The target is a nucleotidyltransferase family protein from the Rhizobium/Agrobacterium group.

Target sequence: MTRRLGETSVSTATLDRLVTKRAAKHLREFGREVTAQFGDRVTSIKLFGSRARGDARRDSDYDVVVFIDSTDSRRSIDHVLSDLAYPHIVAGIDIQPFSVPLNFLERPDSPSLAVRVRREGVELL

Starting minibinder sequence: SKEEKRKELKEELRRTKQEAKKYFRKIKKYKRRGDFGGDAEYARKKAAELDREISLIQSDLAML

Backbone model:
Amino acid sequence: MTRRLGETSVSTATLDRLVTKRAAKHLREFGREVTAQFGDRVTSIKLFGSRARGDARRDSDYDVVVFIDSTDSRRSIDHVLSDLAYPHIVAGIDIQPFSVPLNFLERPDSPSLAVRVRREGVELL
Amino acid sequence: SKEEKRKELKEELRRTKQEAKKYFRKIKKYKRRGDFGGDAEYARKKAAELDREISLIQSDLAML
Repeated sequence: MTRRLGETSVSTATLDRLVTKRAAKHLREFGREVTAQFGDRVTSIKLFGSRARGDARRDSDYDVVVFIDSTDSRRSIDHVLSDLAYPHIVAGIDIQPFSVPLNFLERPDSPSLAVRVRREGVELL
Repeated sequence: SKEEKRKELKEELRRTKQEAKKYFRKIKKYKRRGDFGGDAEYARKKAAELDREISLIQSDLAML
């Protein structure tokens, strides 16, 4: 049984099918660190890109998007995300994080990233 | 135009990621050797700076 912040999720099972056990451990720890840092302001943390699609090469990044409700600047938030990712990258799990607003997926202009994340995004937690 | 900006940011992202990978490879090498000297410190500093730049470029692309 997987313990997670918030609700029990089937996304954890999907993550285990897409990445190695070691990578999944690092990704979940990163997700917990983000949640510890930002609390309830974080509503979702998703893996997307080649790792989520299952067509990654060995040296492919782990592209991670973090949905944050924040009055802080995007630059300030992303600085923190990068600092949290750094130890995982040194350990060989190249987590490439960035933040978007909570309503990003609902934008009427449907940015291409929003389309991709809706289609292929997998929760870390 | 918006499309031209997107192409420019994607190319900047690619180049910045490539440079960052160079330093992360050096950090792994120094760590395996037990080398924590000035070169290792510089590599860690550069890698952290580039990693932060990558996150900012990705945010800019997302909002474009």

All structures and effects on binding described here are computed predictions, not measurements.

The first round makes the replacement p.Gln58Val in helix 2 of the binder, where Gln58 rests against target Phe98. The variant is predicted to engage the target less strongly than the starting sequence, which remains the working design. No reliable pose emerges, but the short, β-branched valine may reach Phe98 poorly or weaken the helix.

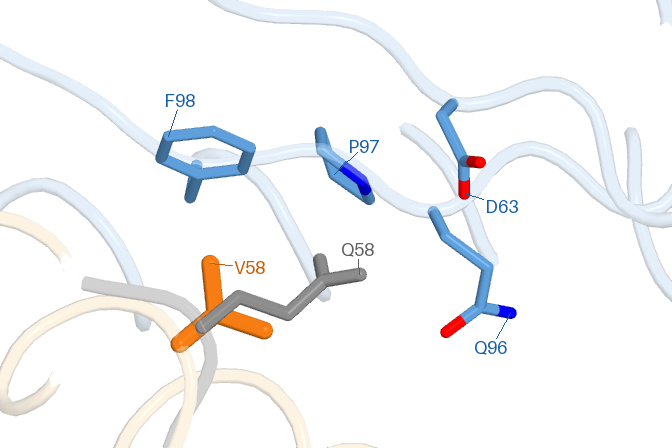
Binder p.Gln58Val, with the old side chain gray, the new one orange, and target Gln96, Pro97 and Phe98 blue. Throughout, dashed lines are the polar contacts of just the one model drawn; only those that persist from model to model count as bonds in the text.

Round 2 tests p.Ser59Asn in helix 2, at a serine that hydrogen-bonds to target Asp78 and the backbone of target Ser99. Predicted binding drops sharply, and the serine stays. The variant cannot be placed with confidence; asparagine is plausibly too large to reproduce the hydroxyl's bonding geometry.

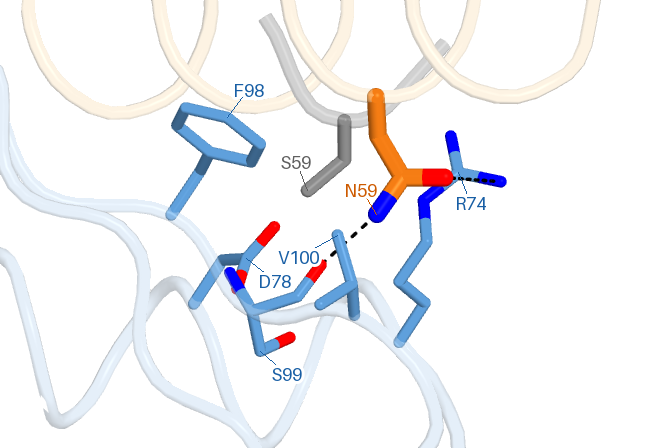
Binder p.Ser59Asn with target Arg74, Asp78 and Ser99.

Round 3 introduces p.Phe24Ser in helix 1, where the phenylalanine lies against target Tyr86, Ile89 and Val90. The variant is expected to bind worse and is set aside. Its pose is uncertain, though a small polar side chain would presumably leave this hydrophobic patch uncovered.

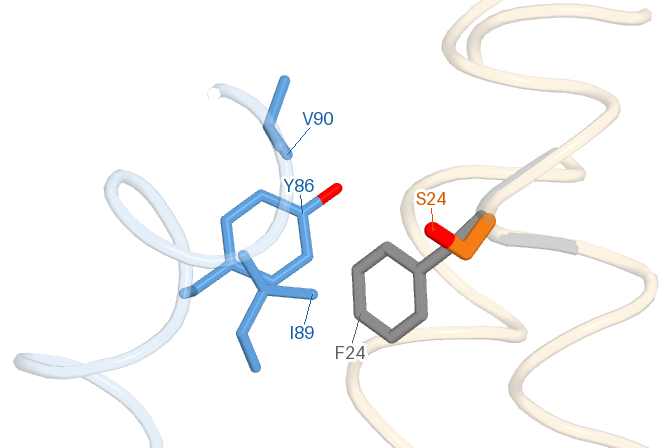
Binder p.Phe24Ser, overlaid on the earlier design's pose, with target Tyr86, Ile89 and Val90.

In round 4, p.Met63Leu alters a residue at the end of helix 2 that contacts target Arg74, Pro101 and Phe104. Predicted affinity goes up, and Leu63 enters the working design. Leucine touches the same residues, so the contacts alone do not explain the gain. It may fill the site with less loss of side-chain freedom than methionine.

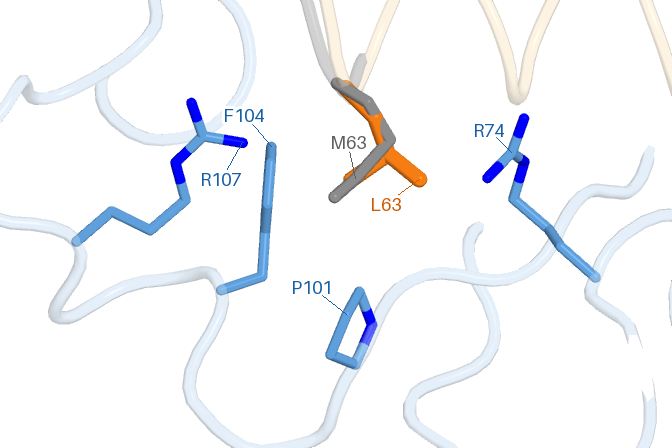
Binder p.Met63Leu with target Arg74, Pro101 and Phe104.

Round 5 combines p.Asp51Glu, p.Arg52Lys and p.Ser59Asp in helix 2. Asp51 grazes target Ser82, Tyr86, Ile89 and Gln96, while Arg52 lies against target His79 and Ser82 and forms a salt bridge with Asp83. Ser59 touches target Arg74 alongside its bonds to Asp78 and Ser99. The computed effect on binding is strongly unfavorable, and none is kept. No dependable pose results. An aspartate at position 59 could repel target Asp78, but this round cannot separate the replacements.

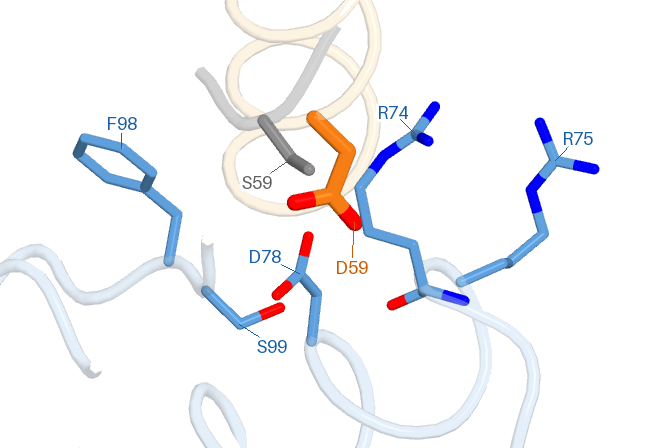
Binder p.Ser59Asp, overlaid on the earlier design's pose, with target Arg74, Asp78 and Ser99.

Round 6 applies p.Ala48Gln, p.Leu56Lys and p.Leu63Asn along helix 2. Ala48 meets target Tyr86, Leu56 meets target Arg75, and Leu63 sits against target Arg74, Pro101 and Phe104. The variant is predicted to engage the target far less strongly than the working design and is discarded. Its placement is unresolved. Each replacement puts a polar group at a nonpolar binder position, and lysine may also repel target Arg75, but their individual costs are unknown.

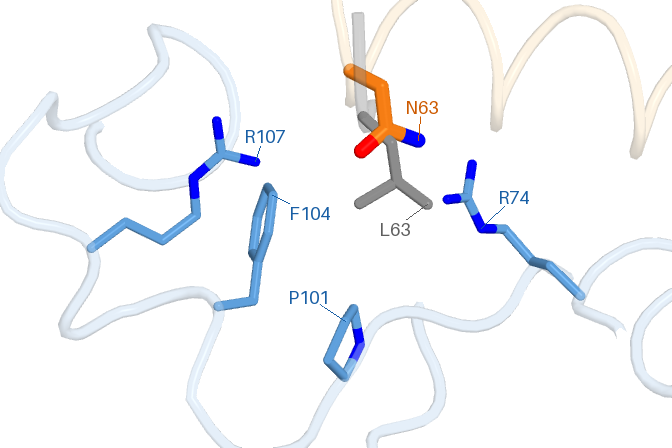
Binder p.Leu63Asn with target Arg74, Pro101 and Phe104.

Round 7 tests p.Arg52Lys alone, at the arginine that contacts target His79, Ser82 and Asp83. Modelled binding drops steeply, so Arg52 stays. Lysine preserves those contacts, including the salt bridge, and adds a backbone hydrogen bond to target Ser82, while binder Ala62 loses contact with target Phe98. These changes hardly account for so large a loss; the broad guanidinium group may fit here in a way that charge alone cannot match.

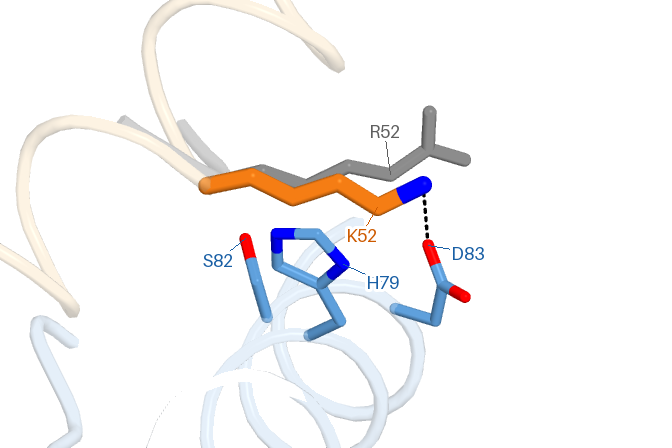
Binder p.Arg52Lys with target His79, Ser82 and Asp83.

Round 8 places p.Ala47Pro within helix 2, where the alanine only brushes target Tyr86. The variant is expected to bind much worse and is not retained. It yields no trustworthy pose. Proline lacks a backbone amide hydrogen and probably distorts the helix that carries most of the interface.

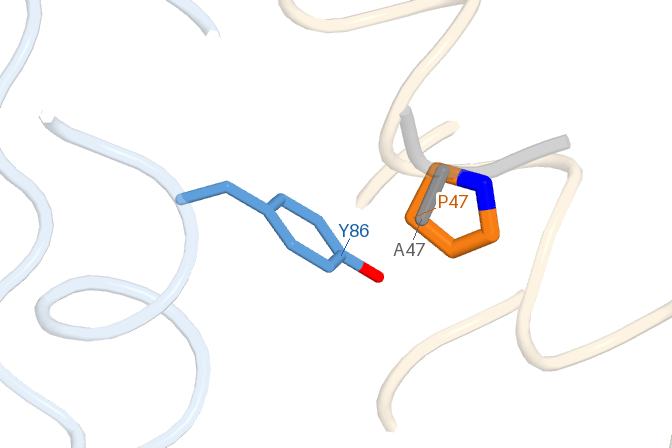
Binder p.Ala47Pro with target Tyr86.

Round 9 joins p.Arg44Ile, p.Ser59Gln and p.Ala62Met in helix 2. Arg44 makes a backbone hydrogen bond to target Tyr86, Ser59 contacts target Arg74, Asp78 and Ser99, and Ala62 rests on target Phe98. Predicted affinity goes down markedly, leaving the working design unchanged. The bound arrangement is uncertain. Crowding at positions 59 and 62 is a reasonable explanation, although no single replacement can be blamed.

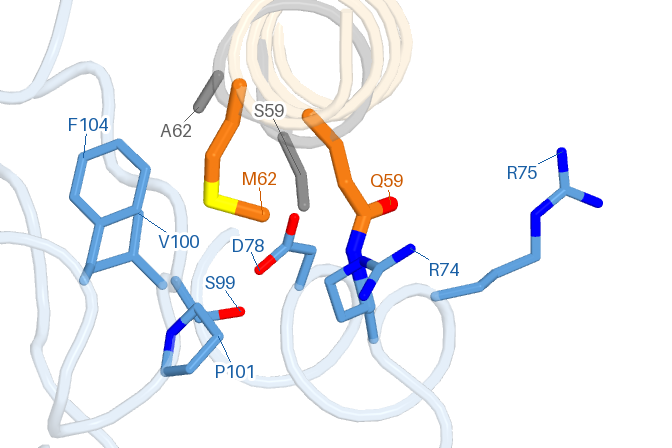
Binder p.Ala62Met and p.Ser59Gln with target Asp78, Ser99, Val100 and Phe104.

In round 10, p.Ala62Tyr changes only the alanine facing target Phe98. The predicted effect is strongly unfavorable, and Ala62 stays. With no reliable pose the cause remains an inference, but the aromatic ring probably needs more room than this close approach allows.

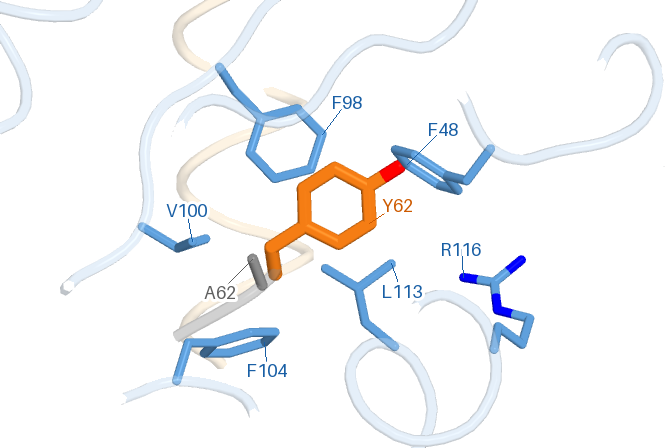
Binder p.Ala62Tyr with target Phe98, Val100, Phe104 and Leu113.

Round 11 makes p.Lys21Ser in helix 1, at a lysine that forms a salt bridge with target Asp61. The variant is predicted to engage the target much less strongly and is dropped. Its position on the target is unclear. Serine has neither the charge nor the reach for that bridge, which may help to anchor helix 1.

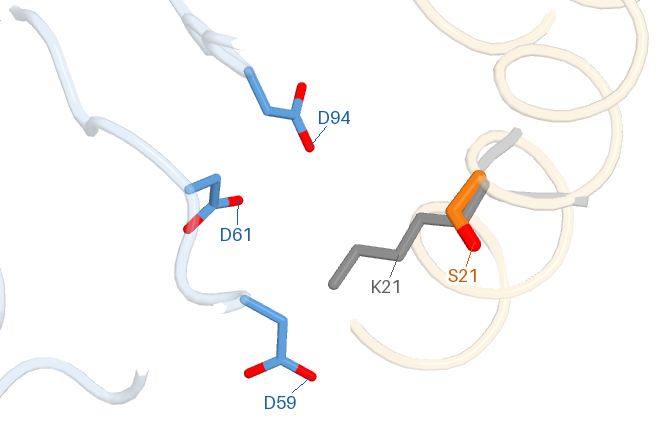
Binder p.Lys21Ser with target Asp59, Asp61 and Asp94.

Round 12 tests p.Ile54Val in helix 2, where isoleucine makes only glancing contact with target Gln96. Predicted binding rises, and Val54 joins the working design. Valine touches Gln96 just as lightly, so the contacts offer no explanation for the improvement.

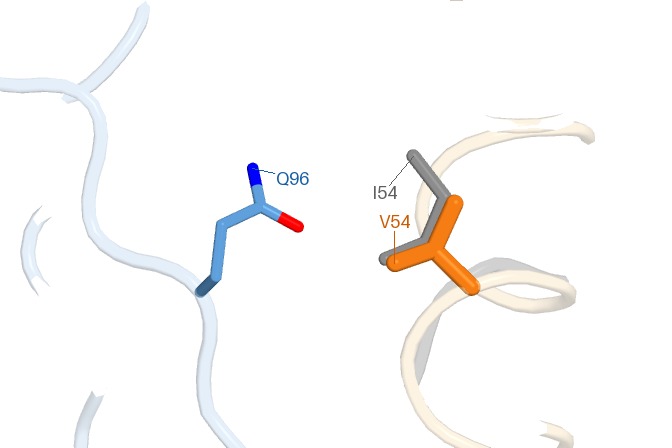
Binder p.Ile54Val with target Gln96.

Round 13 introduces p.Asp51Asn at the helix 2 aspartate that now skims target Ser82, Ile89 and Gln96. The variant is expected to bind better and becomes the working design. Asn51 forms hydrogen bonds with target Ser82, reaching both its side chain and its backbone, while binder Arg44 loses its backbone bond to target Tyr86. The likely advantage is that an amide can donate a hydrogen bond to a backbone carbonyl, which a carboxylate cannot.

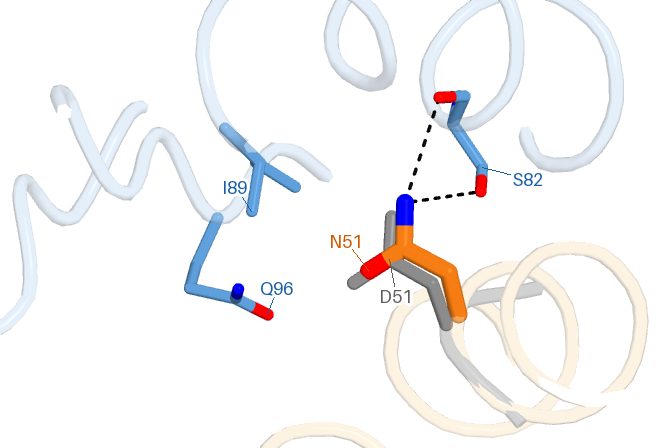
Binder p.Asp51Asn with target Ser82, Ile89 and Gln96.

Round 14 combines p.Ile27Val in helix 1 with p.Leu56Tyr and p.Gln58Leu in helix 2. Ile27 contacts target Val90, Leu56 contacts target Arg75 and His79, and Gln58 contacts target Phe98. Predicted affinity goes up, and all three are carried forward.

Val27 still meets Val90. Tyr56 keeps the leucine's partners, reaches target Asp78 and hydrogen-bonds to His79, while Leu58 lies against target Gln96 as well as Phe98. Binder Arg52 also gains a hydrogen bond to target His79, and binder Asp60 a salt bridge with target Arg75. Leucine is longer and more helix-compatible than valine, which could explain the contrast with round 1, but the gain belongs to the set as a whole.

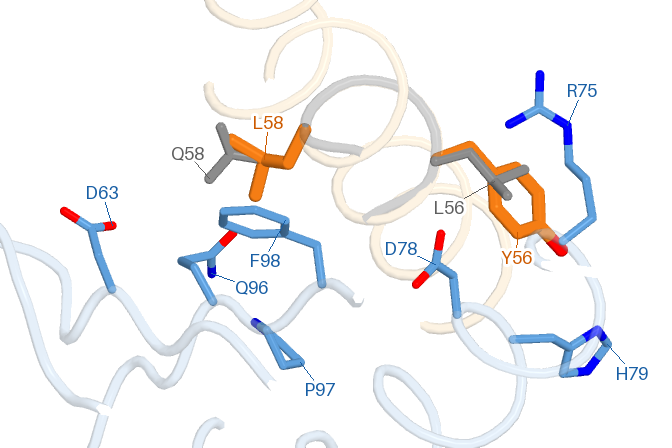
Binder p.Leu56Tyr and p.Gln58Leu with target Arg75, Asp78, His79, Gln96 and Phe98.

Round 15 alters the binder's C-terminus with p.Ala62Gly, p.Leu63Ala and p.Leu64Lys. Ala62 sits against target Phe98 and Phe104. Leu63 contacts target Arg74, Pro101 and Phe104 and makes a backbone hydrogen bond to target Arg107, which Leu64, just past the helix, grazes. The computed effect is unfavorable, and the set is rejected.

Gly62 only skims target Phe104, Arg107 and Leu113, Ala63 retains just the backbone bond, and Lys64 brushes target Arg107 and Pro111. Binder Arg6 gains a hydrogen bond to target Ser112. Lost hydrophobic packing probably outweighs this addition, though the share of each replacement is unknown.

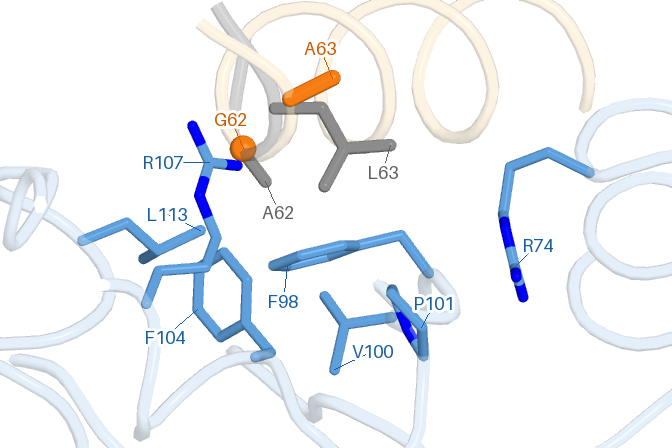
Binder p.Ala62Gly and p.Leu63Ala with target Phe98, Pro101, Phe104 and Arg107.

Round 16 tests p.Ala62Asp at the alanine lying against target Phe98 and Phe104. The variant is predicted to engage the target far less strongly than the working design, which keeps Ala62. Aspartate contacts both rings and also target Leu113. Burying a charge among these nonpolar side chains likely costs more than the added contact returns.

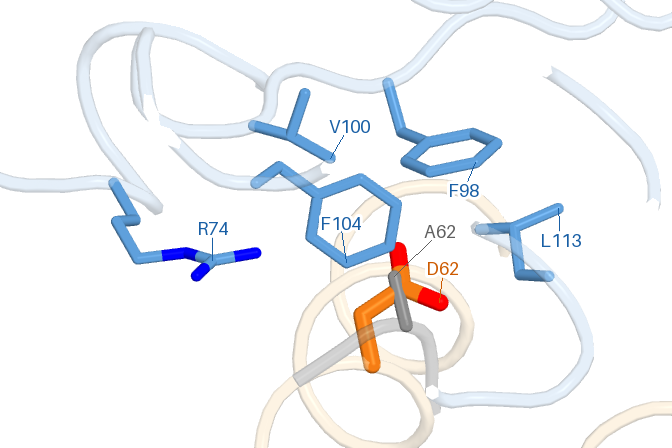
Binder p.Ala62Asp with target Phe98, Phe104 and Leu113.

In round 17, p.Tyr56Met replaces the tyrosine that lies along target Arg75, Asp78 and His79 and hydrogen-bonds to the histidine. Modelled binding stays about level, and Tyr56 is retained. Methionine contacts only Arg75, which suggests that the tyrosine's additional interactions contribute little on balance.

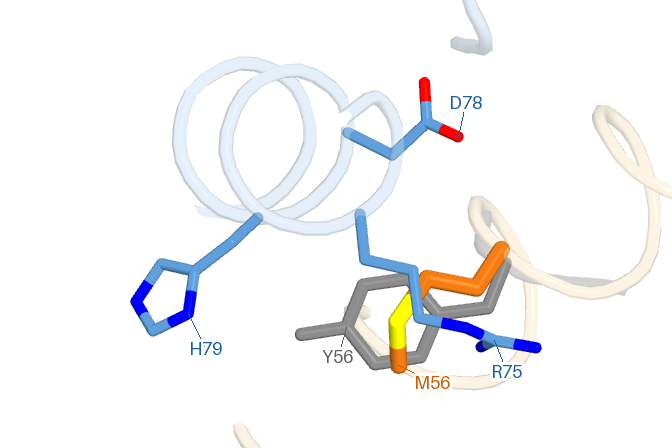
Binder p.Tyr56Met with target Arg75, Asp78 and His79.

Round 18 makes p.Asp60Phe in helix 2, where the aspartate forms a salt bridge with target Arg75. The variant is expected to bind about equally, and Asp60 stays. Phenylalanine finds no consistent partner. Binder Asn51 and Arg52 gain hydrogen bonds to target Ser82, while Arg52 loses its bond to target His79 and binder Tyr56 loses its packing against target Asp78 and His79. The salt bridge may be dispensable, or these shifts may offset its loss.

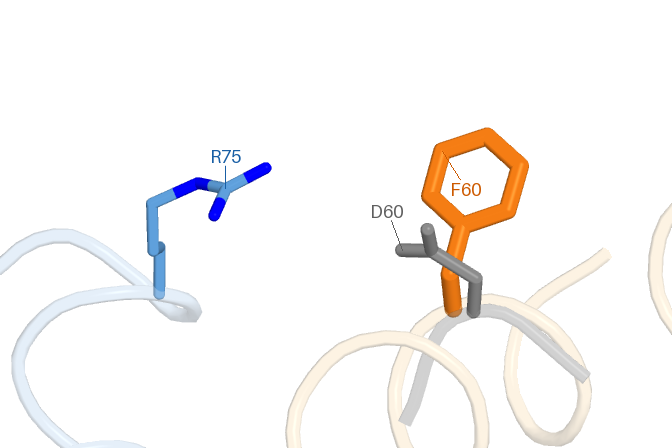
Binder p.Asp60Phe with target Arg75.

Round 19 introduces p.Ala48Met at the helix 2 alanine resting on target Tyr86. Predicted affinity stays about the same, and the working design keeps Ala48. Methionine also rests on Tyr86, while binder Arg52 loses its packing against target Ser82. The longer side chain appears to be accommodated without finding a new partner.

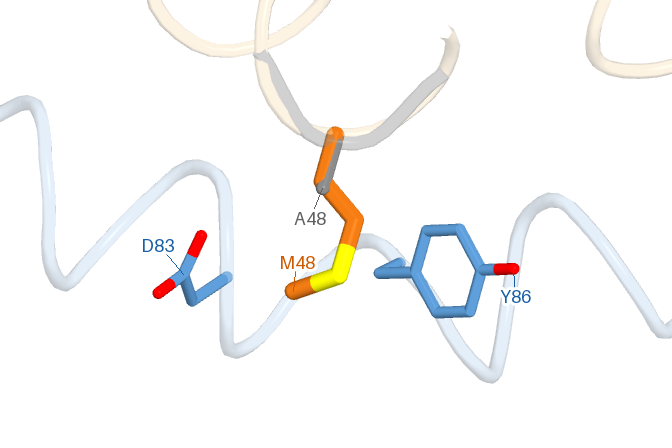
Binder p.Ala48Met with target Asp83 and Tyr86.

The best design overall is the working design from round 14, carrying p.Ile27Val, p.Asp51Asn, p.Ile54Val, p.Leu56Tyr, p.Gln58Leu and p.Met63Leu. It is predicted to bind far better than the starting sequence, and its interface is modelled with confidence.

Final sequence: SKEEKRKELKEELRRTKQEAKKYFRKVKKYKRRGDFGGDAEYARKKAAELNREVSYILSDLALL

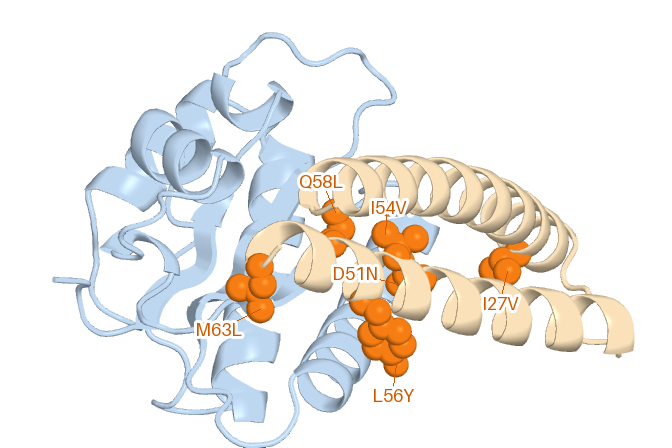
The final complex, with the target pale blue, the binder pale orange, and side chains that differ from the start as orange spheres.

Against this target, the predictions favor a binder whose helix 2 pairs closely fitted polar contacts with a hydrophobic end. The polar positions are Asn51, an amide donor for the backbone of target Ser82; Arg52, for target His79 and Asp83; and Ser59, a small hydroxyl for target Arg74, Asp78 and Ser99. Binder Ser55 also bonds to the backbone of target Pro97, but is untested. At the hydrophobic end, the favored residues are a small Ala62 against target Phe98 and Phe104, and Leu63 against target Pro101 and Phe104. Binder Leu58 and Val27 are supported only as part of a combination, and Val54 is preferred for no evident contact reason.

On helix 1, the predictions favor a large hydrophobic residue, Phe24, over target Tyr86, Ile89 and Val90, and a positive Lys21 that joins binder Lys17 in pairing with target Asp61. Binder positions 48, 56 and 60 are more permissive, accepting methionine, methionine and phenylalanine respectively with little predicted change. The predictions argue against proline within helix 2, lysine at 52, valine at 58, larger side chains at 59, a bulky ring or negative charge at 62, serine at 21 or 24, and trimming the nonpolar side chains at the C-terminus.